# Mutating a nanobody against a DUF4258 domain-containing protein

The target, a DUF4258 domain-containing protein from Halomonadaceae: MKRTAFCDRFQRPVQVTRHAAERMALRRISQEQLETLLEHGSIRHKDDVRLWIAMALAERQDNLVCAAVVLEDRLIVKTVMHHFPWEN

The starting nanobody: QVQLVESGGGLVQPGGSLRLSCAASGFTSRIVVMGWYRQAPGKQRELVARFFVGGLTDYADSVKGRFTISGDNAKNTVYLQMNSLKPEDTAVYYCNAKSPRRRGGGRTEEYWGQGTQVTVSS

The target site comprised helical R9 and F10, strand residues I43, H45 and L71, and loops bearing Q11, R12, D48, V49 and E72 to R74. In the starting nanobody, V32 lay against target V49 and L71, V53 against target F10 and L71, and F52 against target H45, while K98 formed a salt bridge with target D48.

Numbering is sequential along each chain, and all mutations were in the nanobody. Every structure and binding outcome here was computed rather than measured.

## 1. R30P, L56M, P100A

Following R30P, L56M and P100A, the nanobody was predicted to bind more tightly, and this mutant became the baseline. In CDR1, P30 gave up arginine's hydrogen bonds but stayed against target R12 and D73, plausibly relieving repulsion from R12. In CDR2, M56 reached target H45 as well as I43. In CDR3, A100 largely released target E72, while binder R102 met target D73 and the backbone of binder R103 hydrogen-bonded to target E72. No single mutation could be credited.

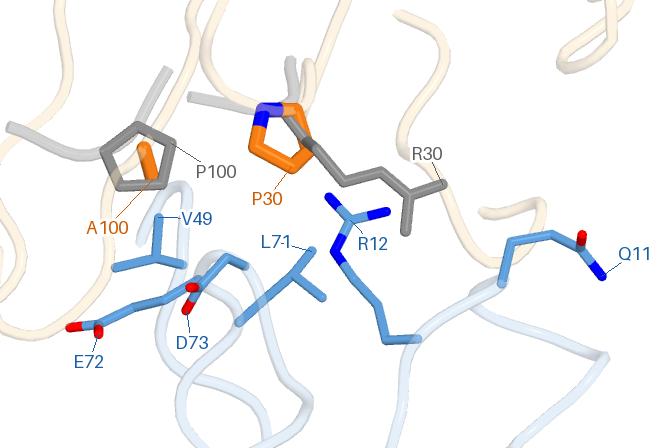
R30P and P100A near target Q11, R12, V49 and L71 to D73, with old side chains gray, new ones orange and target residues blue. Each close-up shows one of several predicted models, with close polar atoms joined by dashes; the text counts only contacts that most of the models share.

## 2. P30M, G54P, T108I

There was reason to expect much weaker binding from P30M, G54P and T108I. The mutant could not be placed reliably on the target. Binder G54 had grazed target R9, F10 and I43, so proline may have strained a closely fitted loop, though the other mutations could have contributed.

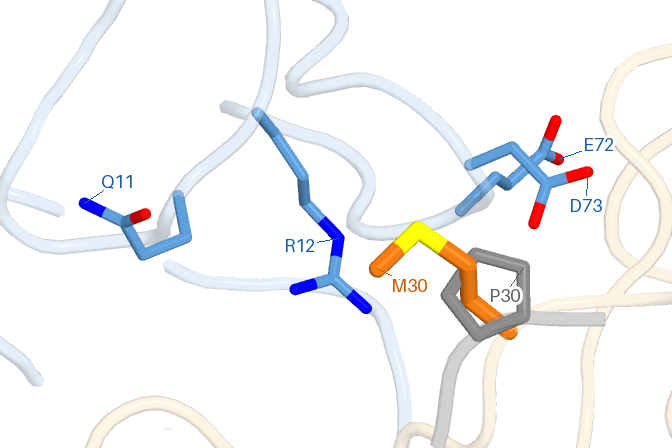
P30M near target Q11, R12, E72 and D73.

## 3. S29F, M56N, R103G

For S29F, M56N and R103G, the predicted outcome was a gain of affinity, and all three entered the baseline. N56 kept methionine's packing against target I43 and H45, and its amide added a hydrogen bond to the I43 backbone. G103 preserved the backbone bond to target E72, and binder R102 gained a salt bridge with target D73. F29, like the serine, made no lasting contact. The new polar interactions were a plausible explanation.

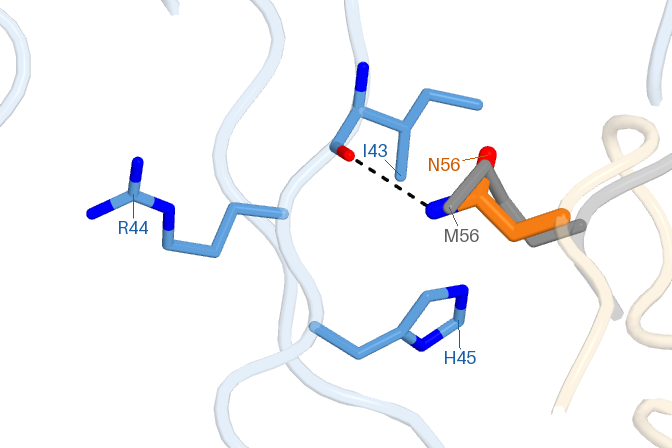
M56N beside target I43, R44 and H45.

## 4. F52L, N56L, G104I

With F52L, N56L and G104I, modelled binding deteriorated sharply against the baseline, leaving no trustworthy complex. Leucines could supply neither the aromatic ring against target H45 nor the side-chain hydrogen bond to target I43. Isoleucine also added bulk where glycine had skimmed target E72.

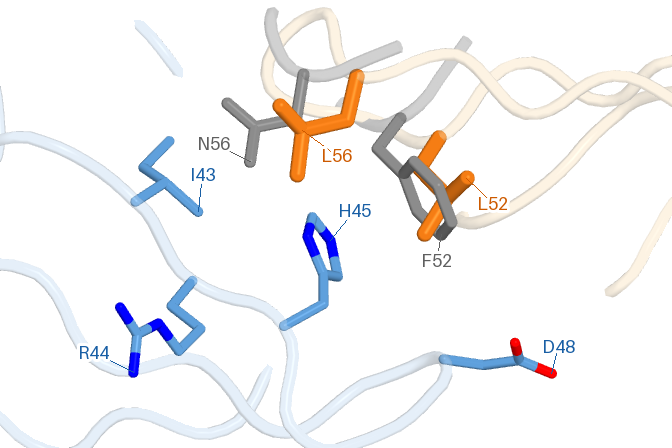
N56L and F52L near target I43, R44, H45 and D48.

## 5. G54F, G103Y, G105K

Under G54F, G103Y and G105K, predicted binding was far worse, and no convincing arrangement emerged. The backbones of binder G54 and G103 had bonded to target R9 and E72, respectively. Such close approaches may have left little room for aromatic rings.

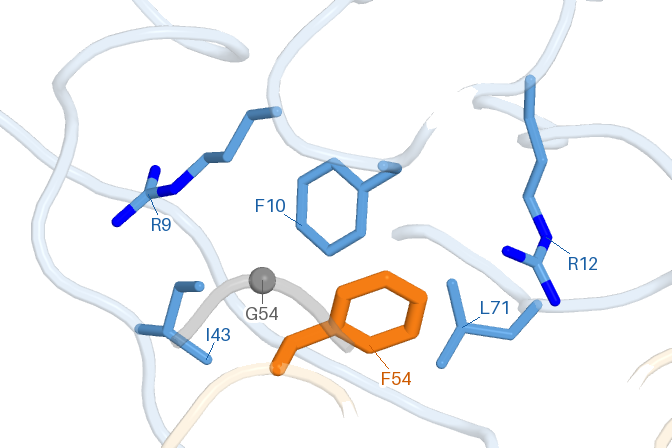
G54F near target R9, F10, R12, I43 and L71.

## 6. V53Q, G54D, K98R

Taken together, V53Q, G54D and K98R appeared to disfavor binding strongly in the prediction. They altered a hydrophobic contact with target F10 and L71, the glycine bonded to target R9, and the salt-bridge partner of target D48. With no dependable structure, the contacts could not settle which mattered.

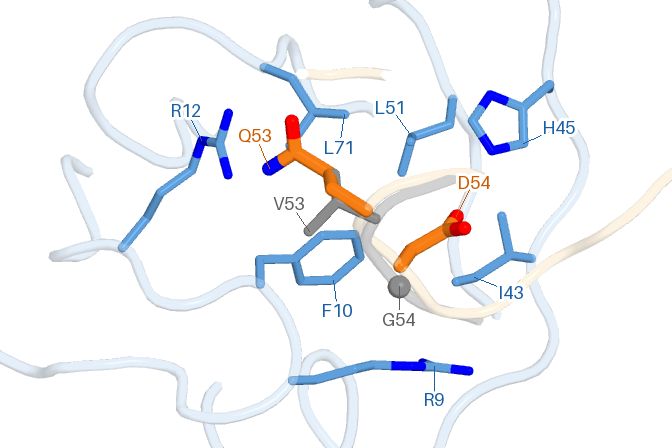
G54D and V53Q, laid onto the earlier design's pose, near target R9, F10, I43, H45 and L71.

## 7. V53Q

Following V53Q alone, the nanobody was expected to bind far less tightly. Valine had nestled against target F10 and L71, whereas glutamine only brushed them and nearby R12 and H45. A polar amide apparently suited this greasy patch poorly, which could by itself have explained the previous mutant's loss.

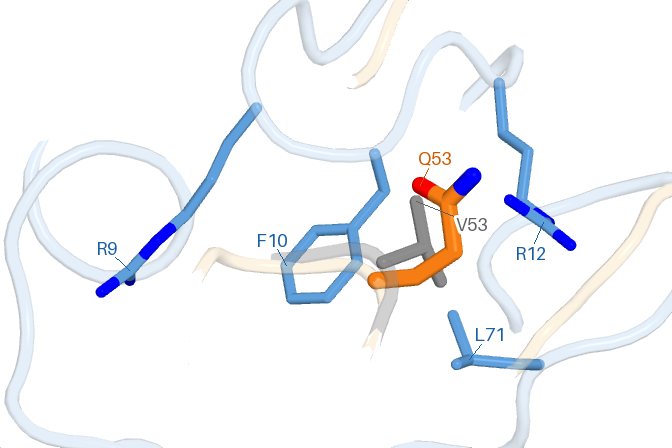
V53Q near target R9, F10, R12 and L71.

## 8. R102K

There was reason to expect neither stronger nor weaker binding from R102K, so the baseline kept arginine. Lysine still rested against target D73 but lost both the salt bridge and the close approach to positively charged target R74. Those effects may have cancelled.

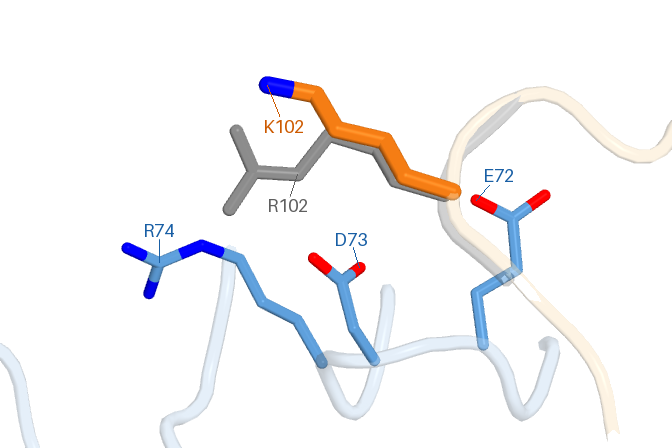
R102K beside target E72, D73 and R74.

## 9. N56R, G103S, G105A

For N56R, G103S and G105A, the prediction was a large loss of affinity, with no reliable binding geometry. Arginine may have been too long to reproduce asparagine's bond to the target I43 backbone, or replacing the glycines may have hindered CDR3's approach to target E72.

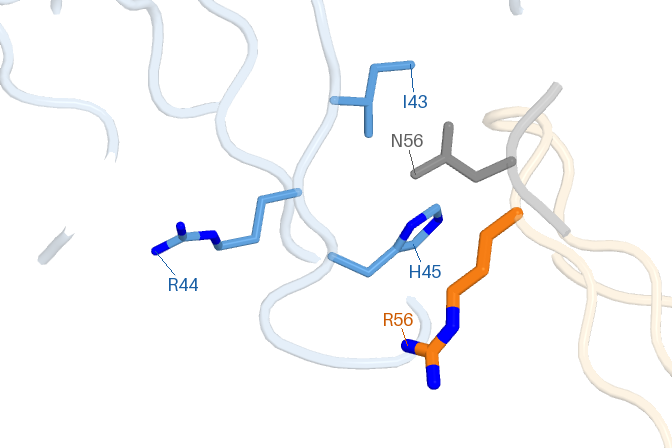
N56R beside target I43, R44 and H45.

## 10. I31P

With I31P, computed binding improved, and the mutation joined the baseline. Isoleucine's backbone had bonded to target R12, but proline made no persistent contact. Instead, binder P30 now supplied a backbone bond to target R12 and shifted its packing from target R12 and D73 to Q11, while binder F29 settled against target D73. Proline probably acted indirectly, by shaping CDR1.

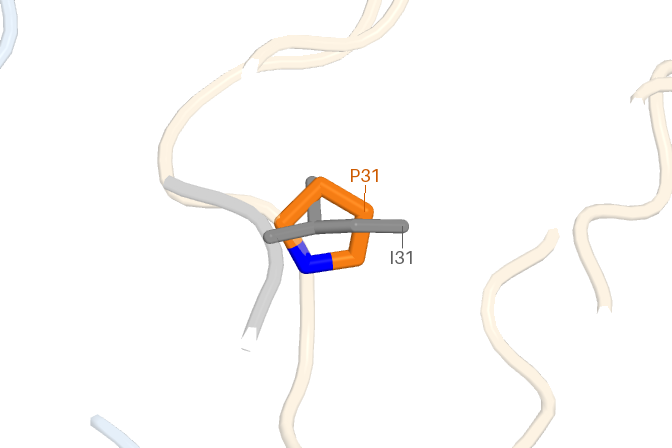
I31P, with no target residue close enough to be drawn.

## 11. P30Q

Under P30Q, predicted binding was worse than the new baseline's. Glutamine retained the backbone bond to target R12 but lost the packing against target Q11. The proline ring likely contributed both contact surface and rigidity.

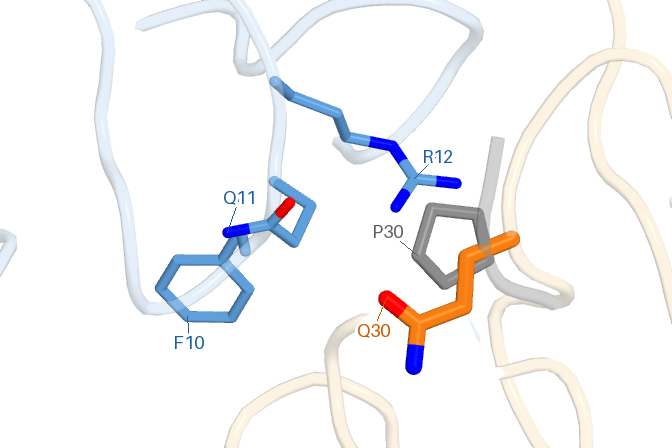
P30Q near target F10, Q11 and R12.

## 12. F52Y, G54S, G104P

As a set, F52Y, G54S and G104P were computed to disfavor binding heavily. Y52 added contact with target D48. S54 traded glycine's backbone bond to target R9 for packing against target F10 and I43 and a hydrogen bond to target H45. Meanwhile, binder N56 lost its packing against target I43, and binder G103 its bond to target E72. The new contacts apparently did not compensate.

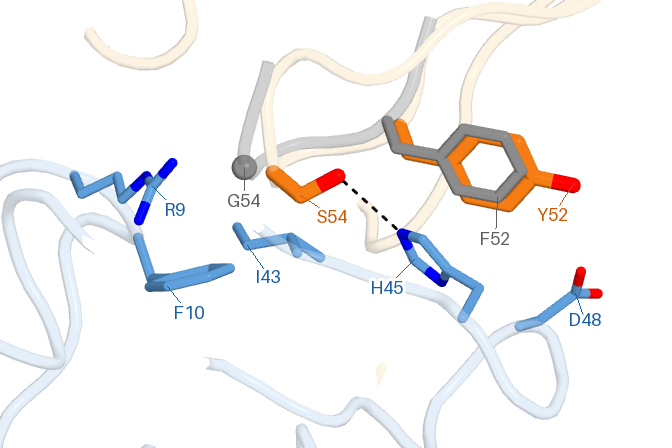
G54S and F52Y near target R9, F10, I43, H45 and D48.

## 13. N56D, G103D, G105W

Following N56D, G103D and G105W, the nanobody was predicted to bind less tightly. D56, lacking asparagine's side-chain donor, bonded to target H45 instead of the I43 backbone. D103 lost the backbone bond to target E72, perhaps through charge repulsion, and the bulky W105 merely grazed target R50.

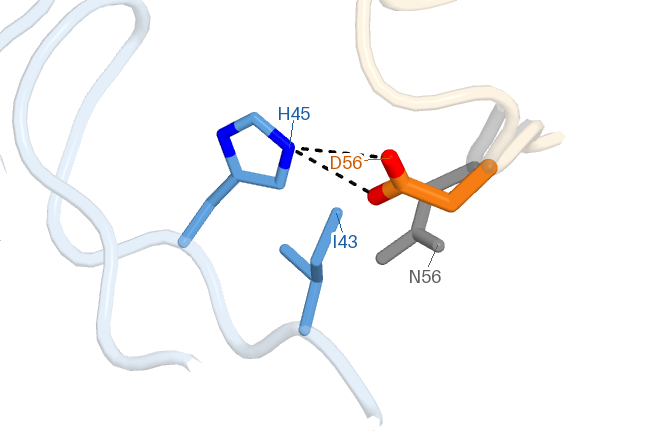
N56D beside target I43 and H45.

## 14. F52M, N56S, G103E

Much weaker binding was to be expected from F52M, N56S and G103E. M52 still met target H45, E103 kept the backbone bond to target E72, and binder V33 gained contact with target D48. The clearest loss was at S56, which bonded to target H45 but let go of I43. Removing the ring at 52 or adding charge at 103 may also have mattered.

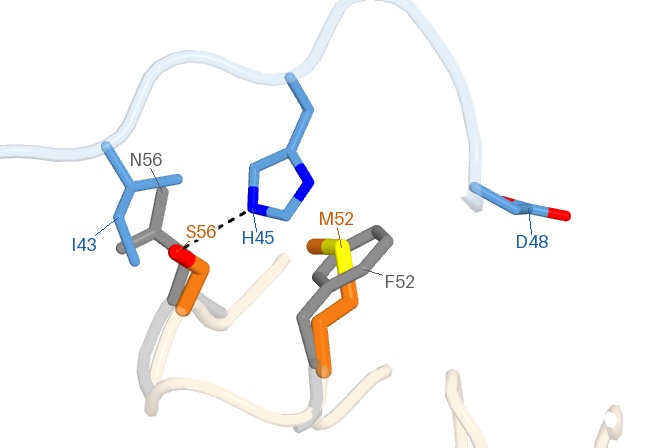
N56S and F52M near target I43, H45 and D48.

## 15. F52Y

For F52Y alone, the predicted outcome was essentially unchanged affinity, and phenylalanine stayed. Either ring lay against target H45. This tolerance pointed to G54S, G104P or the combination as the trouble in mutant 12.

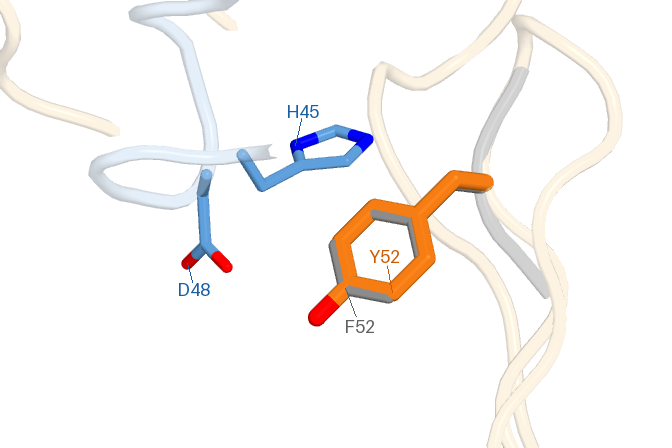
F52Y near target H45 and D48.

## 16. G106A

With G106A, modelled binding held about steady, and the baseline was retained. Glycine had skirted target V49, and alanine made only glancing contact with target D47, V49 and R50, consistent with a peripheral position.

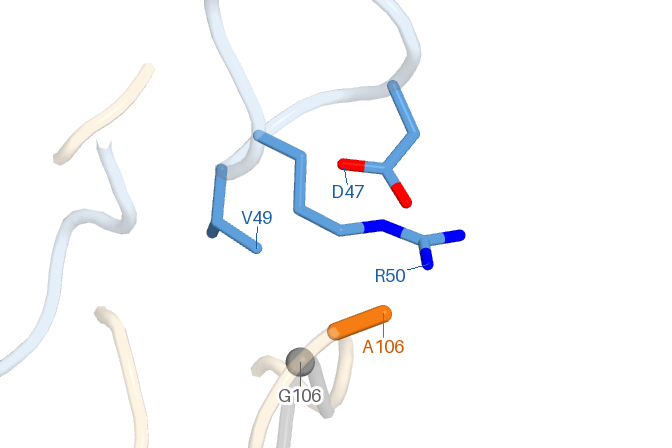
G106A near target D47, V49 and R50.

## The best design and what the target favored

Mutant 10 was the best design, carrying S29F, R30P, I31P, L56N, P100A and R103G. It had a confidently modelled interface and was predicted to bind far better than the starting nanobody.

Its sequence: QVQLVESGGGLVQPGGSLRLSCAASGFTFPPVVMGWYRQAPGKQRELVARFFVGGNTDYADSVKGRFTISGDNAKNTVYLQMNSLKPEDTAVYYCNAKSARRGGGGRTEEYWGQGTQVTVSS

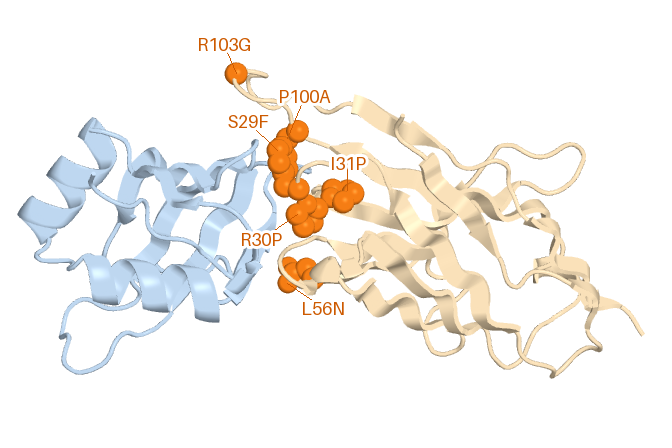
The final complex, with the target pale blue, the nanobody pale orange and side chains that differ from the start as orange spheres.

The predictions favored a hydrophobic center, with binder V32 and V53 covering target V49, L71 and F10, and phenylalanine or tyrosine at 52 against target H45. Beside it, they favored asparagine at 56 to bond with the target I43 backbone, and prolines at 30 and 31, with binder F29 lying against target R12 and D73. Binder K98 and R102 paired with target D48 and D73, although the latter salt bridge seemed dispensable.

The clearest things to avoid were polar glutamine at 53 and loss of the proline at 30. The predictions also favored keeping glycine at 54 and 103, whose backbones bonded to target R9 and E72. Every mutant that replaced either glycine, or N56, fared worse, though each carried other mutations too.